# A nanobody against a *Paenibacillus* phosphatase family enzyme

The target was a fructose-1,6-bisphosphatase/inositol monophosphatase family enzyme from *Paenibacillus rhizosphaerae*.

Target sequence: MAQKTKLADALLVTAPPNKGEKGPENVRLTAWSTGKLLPETTVIRMLGSVALQMAYVACGRMDAYWEHGQEVYDWMAGALLIEEAGGIATDMDGGPFTWGASGVIAGSRELCSGITGVLGY

Starting nanobody, numbered sequentially along the chain: QVQLVESGGGSVQAGGSLRLSCAASGKTSSIKKWGWFRQAPGKEREGVAALLNEPRVTYYADSVKGRFTVSLDNAKNTVYLQMNSLKPEDTALYYCAAREKGLTLSLNEERFAYWGQGTQVTVSA

Backbone model:
């Protein structure tokens, strides 16, 4: 895990929402949250694979991951890697990351708090 | 503090429509998330619909999707539940709920801080 604690220094990763029945809502949420976070961080990247991006957070190549939706199966392995690396994973409200979670924020405790703070948590 | 008052309940025959209102007062600028819940006699309270204020996004329980619509009038600090194609199974005490924060599109009542007293909806066969 990277040692960064300030959101302004953070390299964030997210994924574009997949097409599907809930796609338009997730696209709107992602566009909105990206717009809120971009001026508050160093960079935002979309590197494609959810699992790869979360592994990059765990190994310190990126600093935090966020994603809207209900893709818990896609997030479970990455959340475990980040937690084993000393980070945390939460839902979009900063609550427990559990089965049925609506969204994920994962990274250091400090950066996760910064993300929820910017998004109006 | 935020106070919530529901209105618009009543009796209607199956296939009919009702529109519930929930007016908020107090520190209403702090509300980010609204919810509608219901409790039928002898059952646990269940989530019906939720609305995020910004970005404006809605979420519904499967049992009401396509029939119920939640909406918000920010100028009046009032959330509405338009209930169409009502069924006897929709008979319940309907509650409005609100929370100051949250982006989760969840119908989990643990996520809501403020609650109204409820308004009764009765749907006869």
């Amino acid at each position: 895990m990277a040692q960064k604690t300030k959101l302004a220094d953070a390299l964030l990763v997210t994924a574009p929402p997949n097409k599907g029945e809930k796609g338009p809502e997730n696209v709107r949420l992602t566009a909105w949250s990206t717009g809120k976070l971009l001026p508050e961080t160093t960079v935002i990247r979309m590197l494609g694979s959810v699992a790869l991006q979360m592994a990059y957070v765990a190994c310190g190549r990126m600093d935090a991951y966020w994603e809207h939706g209900q893709e818990v199966y896609d997030w479970m392995a990455g959340a475990l890697l980040i937690e084993e690396a000393g980070g945390i994973a939460t839902d979009m409200d900063g609550g427990p990351f559990t089965w049925g979670a609506s969204g994920v924020i994962a990274g250091s405790r400090e950066l996760c708090s910064g993300i929820t703070g910017v998004l109006g948590y | 503090q935020v106070q919530l008052v529901e209105s618009g309940g009543g009796s209607v025959q199956a296939g009919g429509s009702l529109r519930l209102s929930c007016a908020a007062s107090g520190k209403t600028s702090s509300i980010k998330k609204w919810g509608w819940f219901r409790q039928a006699p002898g059952k646990e309270r269940e989530g019906v619909a939720a609305l995020l204020n910004e970005p404006r996004v809605t979420y519904y329980a499967d049992s009401v999707k396509g029939r119920f619509t939640v909406s918000l009038d920010n100028a009046k600090n009032t959330v509405y539940l338009q209930m169409n194609s009502l069924k006897p199974e929709d008979t319940a005490l309907y509650y409005c709920a609100a929370r100051e924060k949250g982006l989760t599109l969840s119908l989990n009542e643990e996520r809501f801080a403020y609650w109204g007293q409820g308004t009764q909806v009765t749907v006869s066969a």

None of these binders was made or tested, so every structure and binding effect is a prediction.

## CDR2 and CDR3 around the target's W32 and D93

In round 1, our model estimated that the binder substitutions P55→Y and K101→I diminished binding. In the parent, the best design so far, P55 of CDR2 rested on target L29 and W32, and K101 of CDR3 lay against target Y121. The variant could not be placed reliably, so its contacts were unknown. Tyrosine may have been too bulky for proline's place.

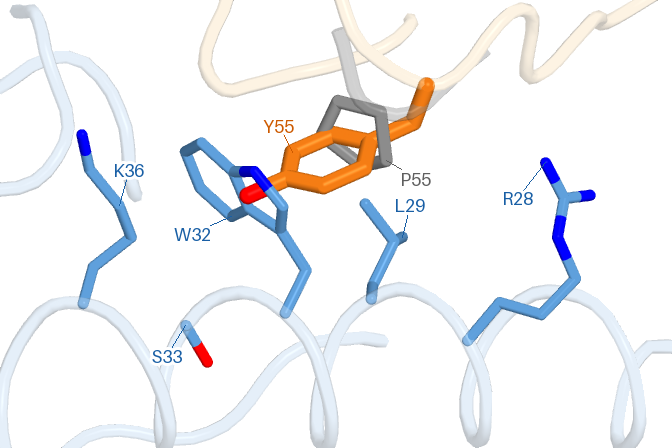
P55→Y, overlaid on the parent's pose near target L29 and W32, with the old side chain gray, the new one orange and target residues blue. Each close-up shows one of several predicted models, with close polar atoms joined by dashes; the description keeps to bonds found in a majority of the models.

Round 2 modeled L103→I with T104→R, which appeared to impair binding. L103 had nestled among target W32, M92 and L119, while T104 hydrogen-bonded to target D93 and touched target S102. No dependable pose emerged. Arginine can pair with aspartate, but it may have been too long to replace threonine's short-range hydrogen bond.

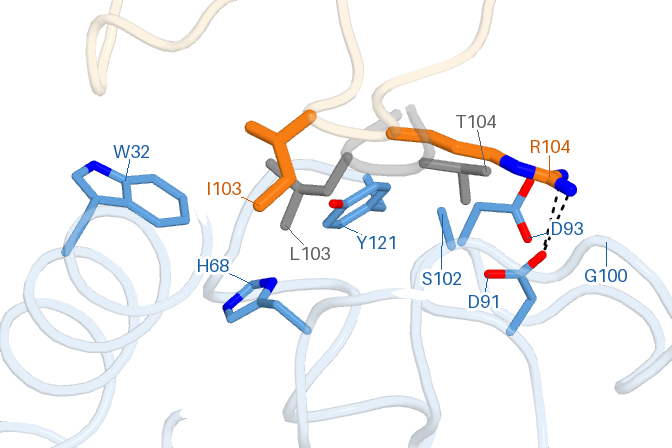
L103→I and T104→R near target W32, D93 and S102.

In round 3, R99→K and L105→K rendered the binder less potent in the prediction. R99 had formed a salt bridge with target D93, and L105 had grazed target L29, Q70 and S102. The variant's position was uncertain. Position 99 stayed positive, so the new charge near hydrophobic L29 was one possible cause.

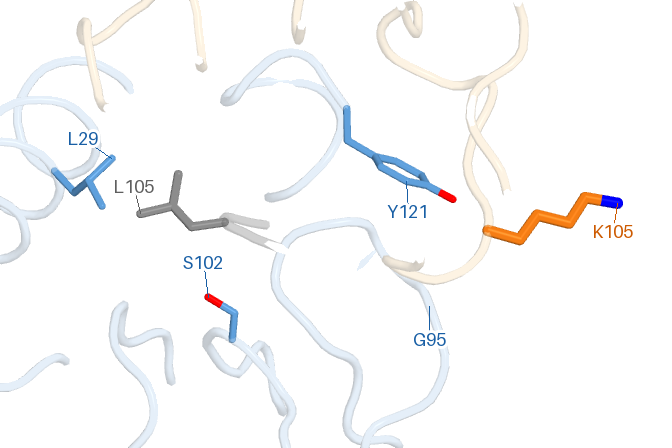
L105→K, overlaid on the parent's pose near target L29 and S102.

Round 4's variant, L103→V with R111→A, reduced predicted binding and had no well-defined pose. Valine has less reach than the leucine that met target W32, M92 and L119. Alanine could not replace R111's salt bridges to target D91 and D93. Either loss could have been responsible.

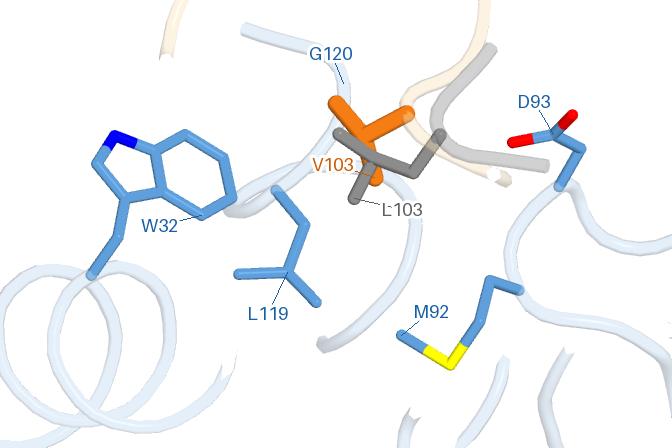
L103→V near target W32, M92 and L119.

## CDR2 along the target helix

In round 5, our model estimated that E54→F with P55→Y weakened binding. E54 had only brushed target W32, next to P55's contact with L29 and W32 on the same helix. Aromatic rings can stack on tryptophan, but this variant found no convincing placement. As in round 1, losing proline may also have loosened the loop.

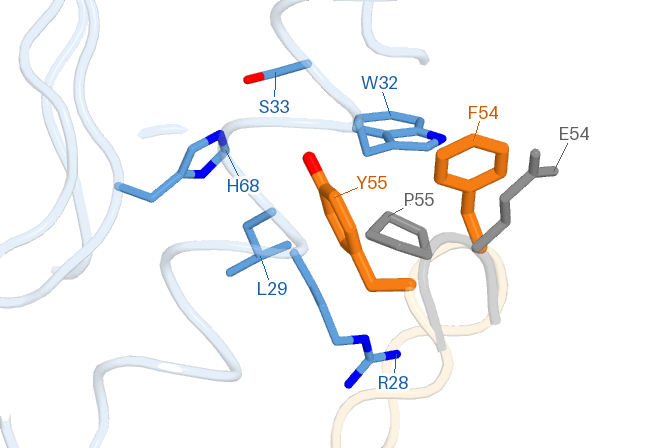
E54→F and P55→Y, overlaid on the parent's pose near target L29 and W32.

Round 6 modeled E54→R and Y59→W, and they appeared to impair binding. The original residues had made only glancing contact with target W32 and K22, respectively. The variant's pose was unresolved, and such faint contacts did not explain the result.

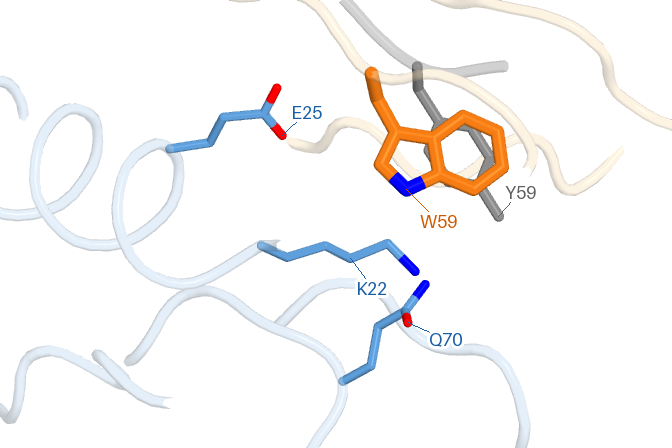
Y59→W near target K22, E25 and Q70.

## The middle of each loop

In round 7, R56→L, G102→V, L103→R and L105→D rendered the binder less potent in the model. The parent had a backbone hydrogen bond from R56 to target R28, with G102 and L105 at the edge of contact. No trustworthy pose remained. Placing charged arginine in L103's hydrophobic site was a plausible cost, though it was not isolated.

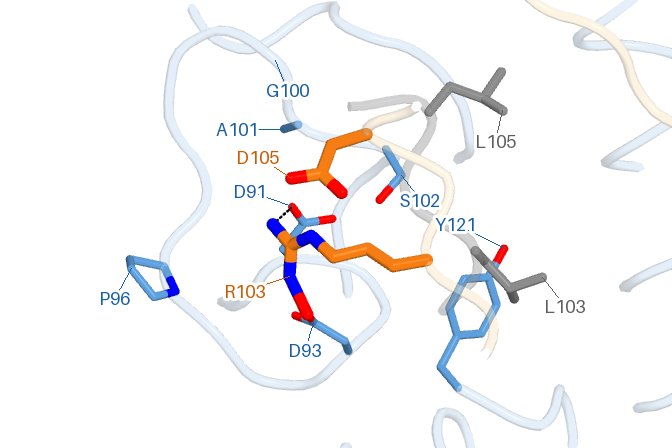
L103→R and L105→D near target D91, D93 and S102.

Round 8's combination of P55→K, V57→D, Y59→E and G102→K lowered predicted binding and left the docking uncertain. P55 and V57 had both covered target L29, while Y59 and G102 skimmed target K22 and D93. All the replacements were charged. Aspartate at 57 may also have been repelled by target E25, which valine had touched.

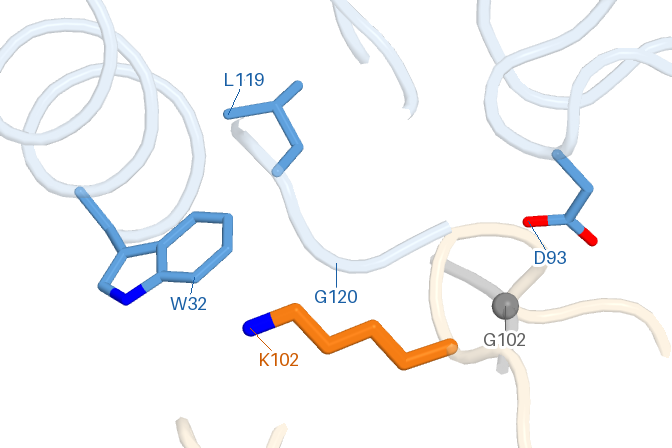
G102→K, overlaid on the parent's pose near target W32, D93 and L119.

In round 9, our model estimated that L103→F and L105→Y diminished binding, again without a reliable pose. Phenylalanine kept position 103 hydrophobic, and tyrosine offered more surface where L105 had grazed the target. The site between target W32, M92 and L119 may have required leucine's shape as well as its oiliness.

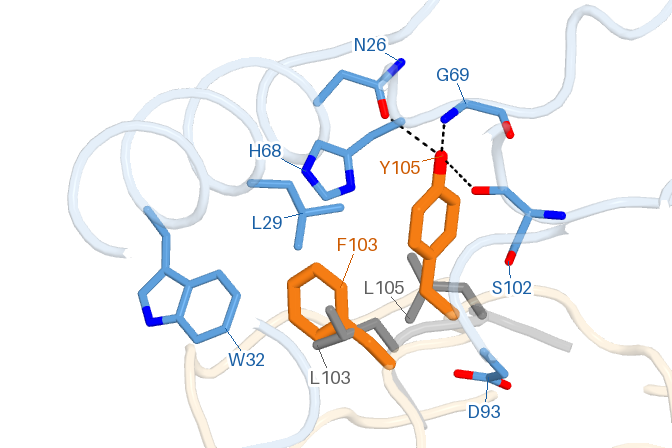
L103→F and L105→Y near target L29, W32 and S102.

## The flanks of the loops and the target's acidic patch

Round 10 modeled L52→I, R99→A, E109→P and R111→K, which appeared to enhance binding greatly. I52 settled against target L29, which leucine had hardly reached. K111 kept the salt bridges to target D91 and D93. A99 gave up arginine's bridge to D93, and position 109 still made no steady contact.

Elsewhere, binder K101 and T104 closed in on target D93, although T104 lost its backbone hydrogen bond there, and L105 reached target K22. Better packing may have outweighed the lost polar contacts, but no single substitution could be credited. This variant became the parent, with all four carried forward.

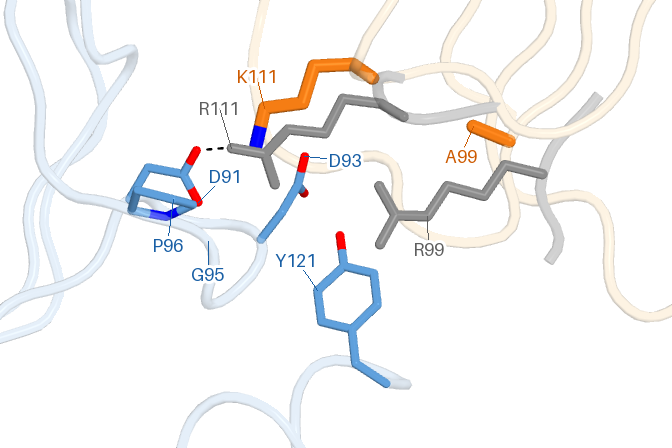
R99→A and R111→K near target D91 and D93.

In round 11, I52→L, P55→I, L103→M and K111→Y rendered the binder far less potent in the prediction. L52 drew back from target L29, and Y111 lost the salt bridges to target D91 and D93. M103 touched target L29, W32 and Y121 but let go of M92, L119 and the backbone bond to D93. I55 kept proline's contacts and added a backbone hydrogen bond to target R28, which apparently could not compensate.

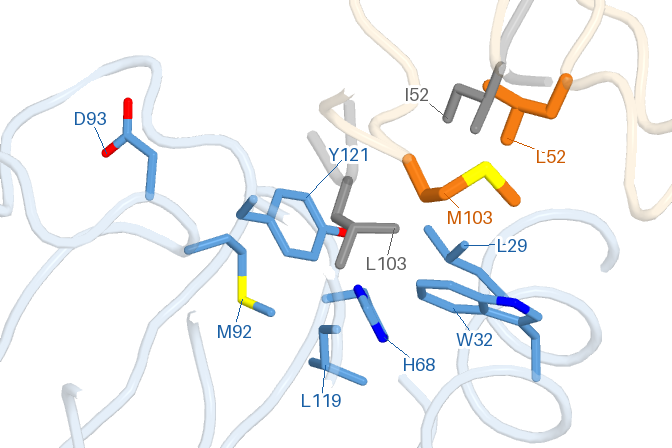
L103→M and I52→L near target L29, W32, M92 and L119.

Round 12's variant, I52→L, P55→V, G102→Y and T104→P, sharply reduced predicted binding and could not be docked with confidence. In the parent, G102's backbone hydrogen-bonded to target D93 and Y121, a close approach that tyrosine might obstruct. Proline at 104 lacked the hydroxyl with which threonine could bond to D93. The other substitutions altered residues that had covered target L29.

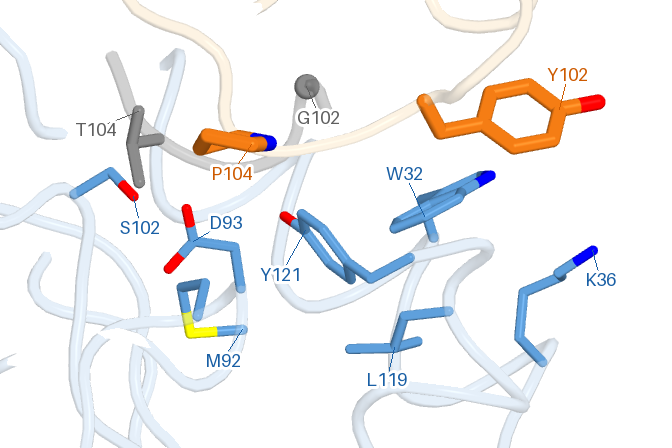
T104→P and G102→Y near target D93, S102 and Y121.

In round 13, our model estimated that I52→L with K111→R greatly diminished binding. Both restored starting residues. R111 still bridged target D91 and D93, but L52 only grazed target L29. Binder E54 lost its packing against target W32, and K101 and T104 lost theirs against D93, though T104 regained its backbone bond. At least one of I52 and K111 therefore mattered, probably through fit, since the charge was unchanged.

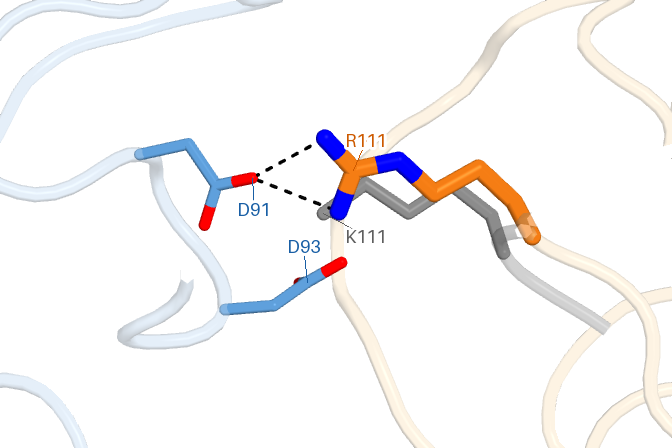
K111→R beside target D91 and D93.

## Around the target's Y121 and L29

Round 14 modeled E100→L, K101→R, T104→S and A113→D, which appeared to leave binding essentially unaffected. Position 100 lost a faint contact with target Y121, and 113 stayed clear of the target. R101 still touched Y121 but left target D93. S104 gave up packing against target M92 and D93, yet hydrogen-bonded to D93 through both side chain and backbone, suggesting that a small hydroxyl residue sufficed. The parent was retained.

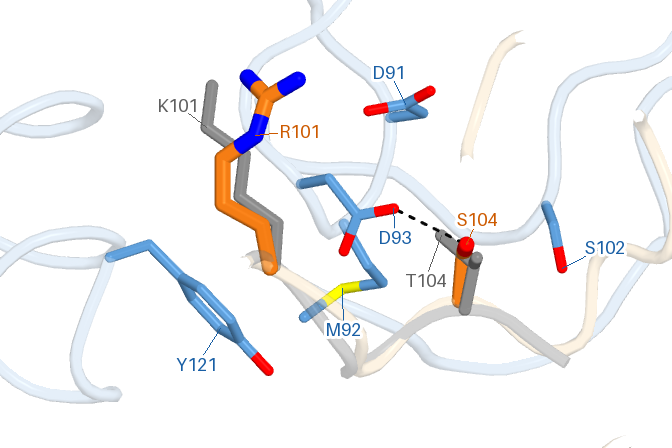
T104→S and K101→R near target D93, S102 and Y121.

In round 15, I52→T and K101→R rendered the binder much less potent in the model, with no credible pose. I52 had lain against target L29, and K101 against target D93 and Y121. Because R101 had been tolerated in round 14, suspicion fell on threonine, which is branched like isoleucine but smaller and polar.

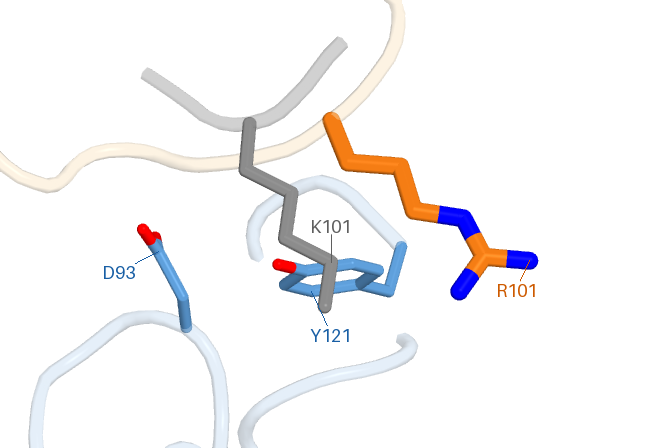
K101→R near target D93 and Y121.

Round 16's set of I52→V, E54→K, V57→I and T58→I strongly reduced predicted binding. V52, one carbon shorter than isoleucine, lost target L29, and K54 retreated from target W32. I57 kept valine's contacts with target E25, R28 and L29, while position 58 remained marginal. Binder L103 also lost its backbone bond to target D93, suggesting that changes in CDR2 could unsettle CDR3.

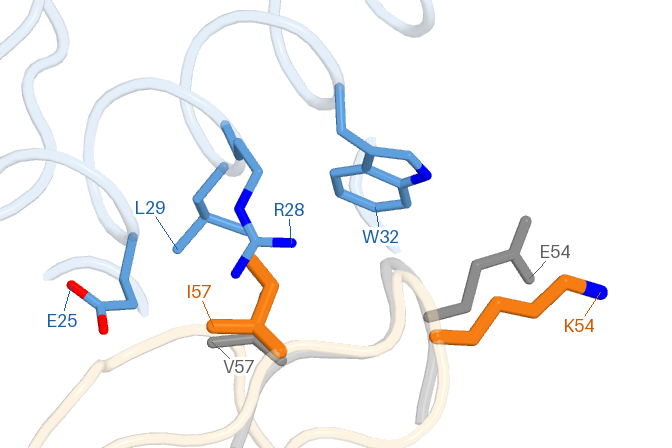
V57→I and E54→K near target E25, R28, L29 and W32.

In round 17, our model estimated that R56→P and G102→V severely diminished binding. R56 had only brushed target R28 in this parent, whereas G102's backbone bonded to target D93 and Y121. The variant had no settled pose. Valine may have crowded that close approach, or proline may have distorted CDR2.

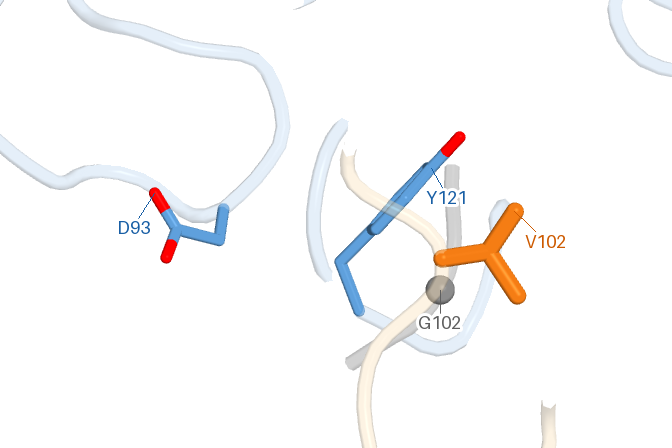
G102→V near target D93 and Y121.

Round 18 modeled N53→V with K101→R, which appeared to enhance binding. Position 53 made no steady target contact before or after. R101 kept lysine's packing against target D93 and Y121 and added a hydrogen bond to D93's backbone. That bond may have helped, but R101 had not formed it in round 14, and V53 could have contributed by shaping CDR2. Both substitutions were kept.

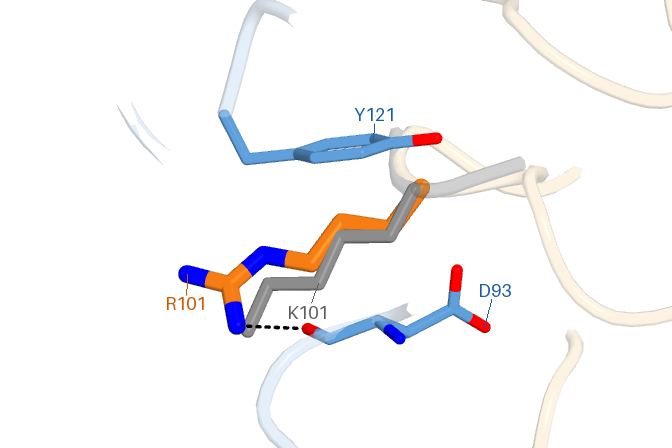
K101→R against target D93 and Y121.

## The whole interface

The best design came from round 18 and carried L52→I, N53→V, R99→A, K101→R, E109→P and R111→K. It was predicted to bind far better than the starting nanobody, with moderate confidence in the modeled interface.

Final sequence: QVQLVESGGGSVQAGGSLRLSCAASGKTSSIKKWGWFRQAPGKEREGVAALIVEPRVTYYADSVKGRFTVSLDNAKNTVYLQMNSLKPEDTALYYCAAAERGLTLSLNPEKFAYWGQGTQVTVSA

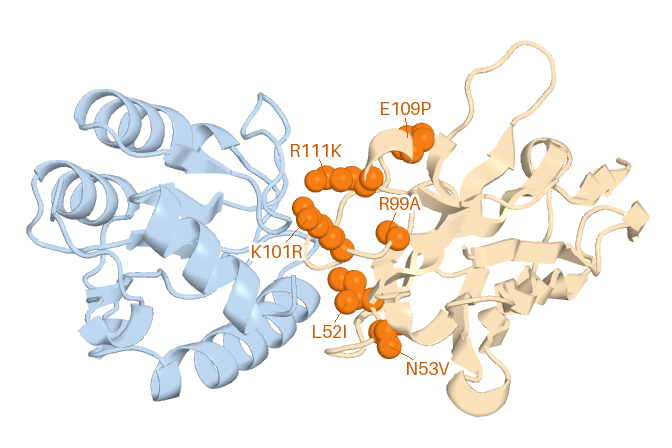
The final complex, with the target pale blue, the binder pale orange and side chains that differ from the start as orange spheres.

Against the target helix bearing L29 and W32, the predictions favored compact hydrophobic residues in CDR2: I52, P55 and V57. Every variant that replaced I52, whether with leucine, valine or threonine, fared far worse, though each carried other changes.

In CDR3, they favored glycine at 102 for close backbone contact and leucine at 103 to fit against target W32, L119 and Y121. Around target D91 and D93, they favored a small hydroxyl residue at 104, lysine at 111 and a long positive side chain at 101, with arginine in the best design. The salt bridge from binder position 99 was dispensable.

The predictions argued against charges on the hydrophobic contacts, tyrosine at 55, a side chain at 102, substitutes for L103 and removal of the positive charge at 111. Because substitutions were always made in groups, these preferences remained inferences from combinations.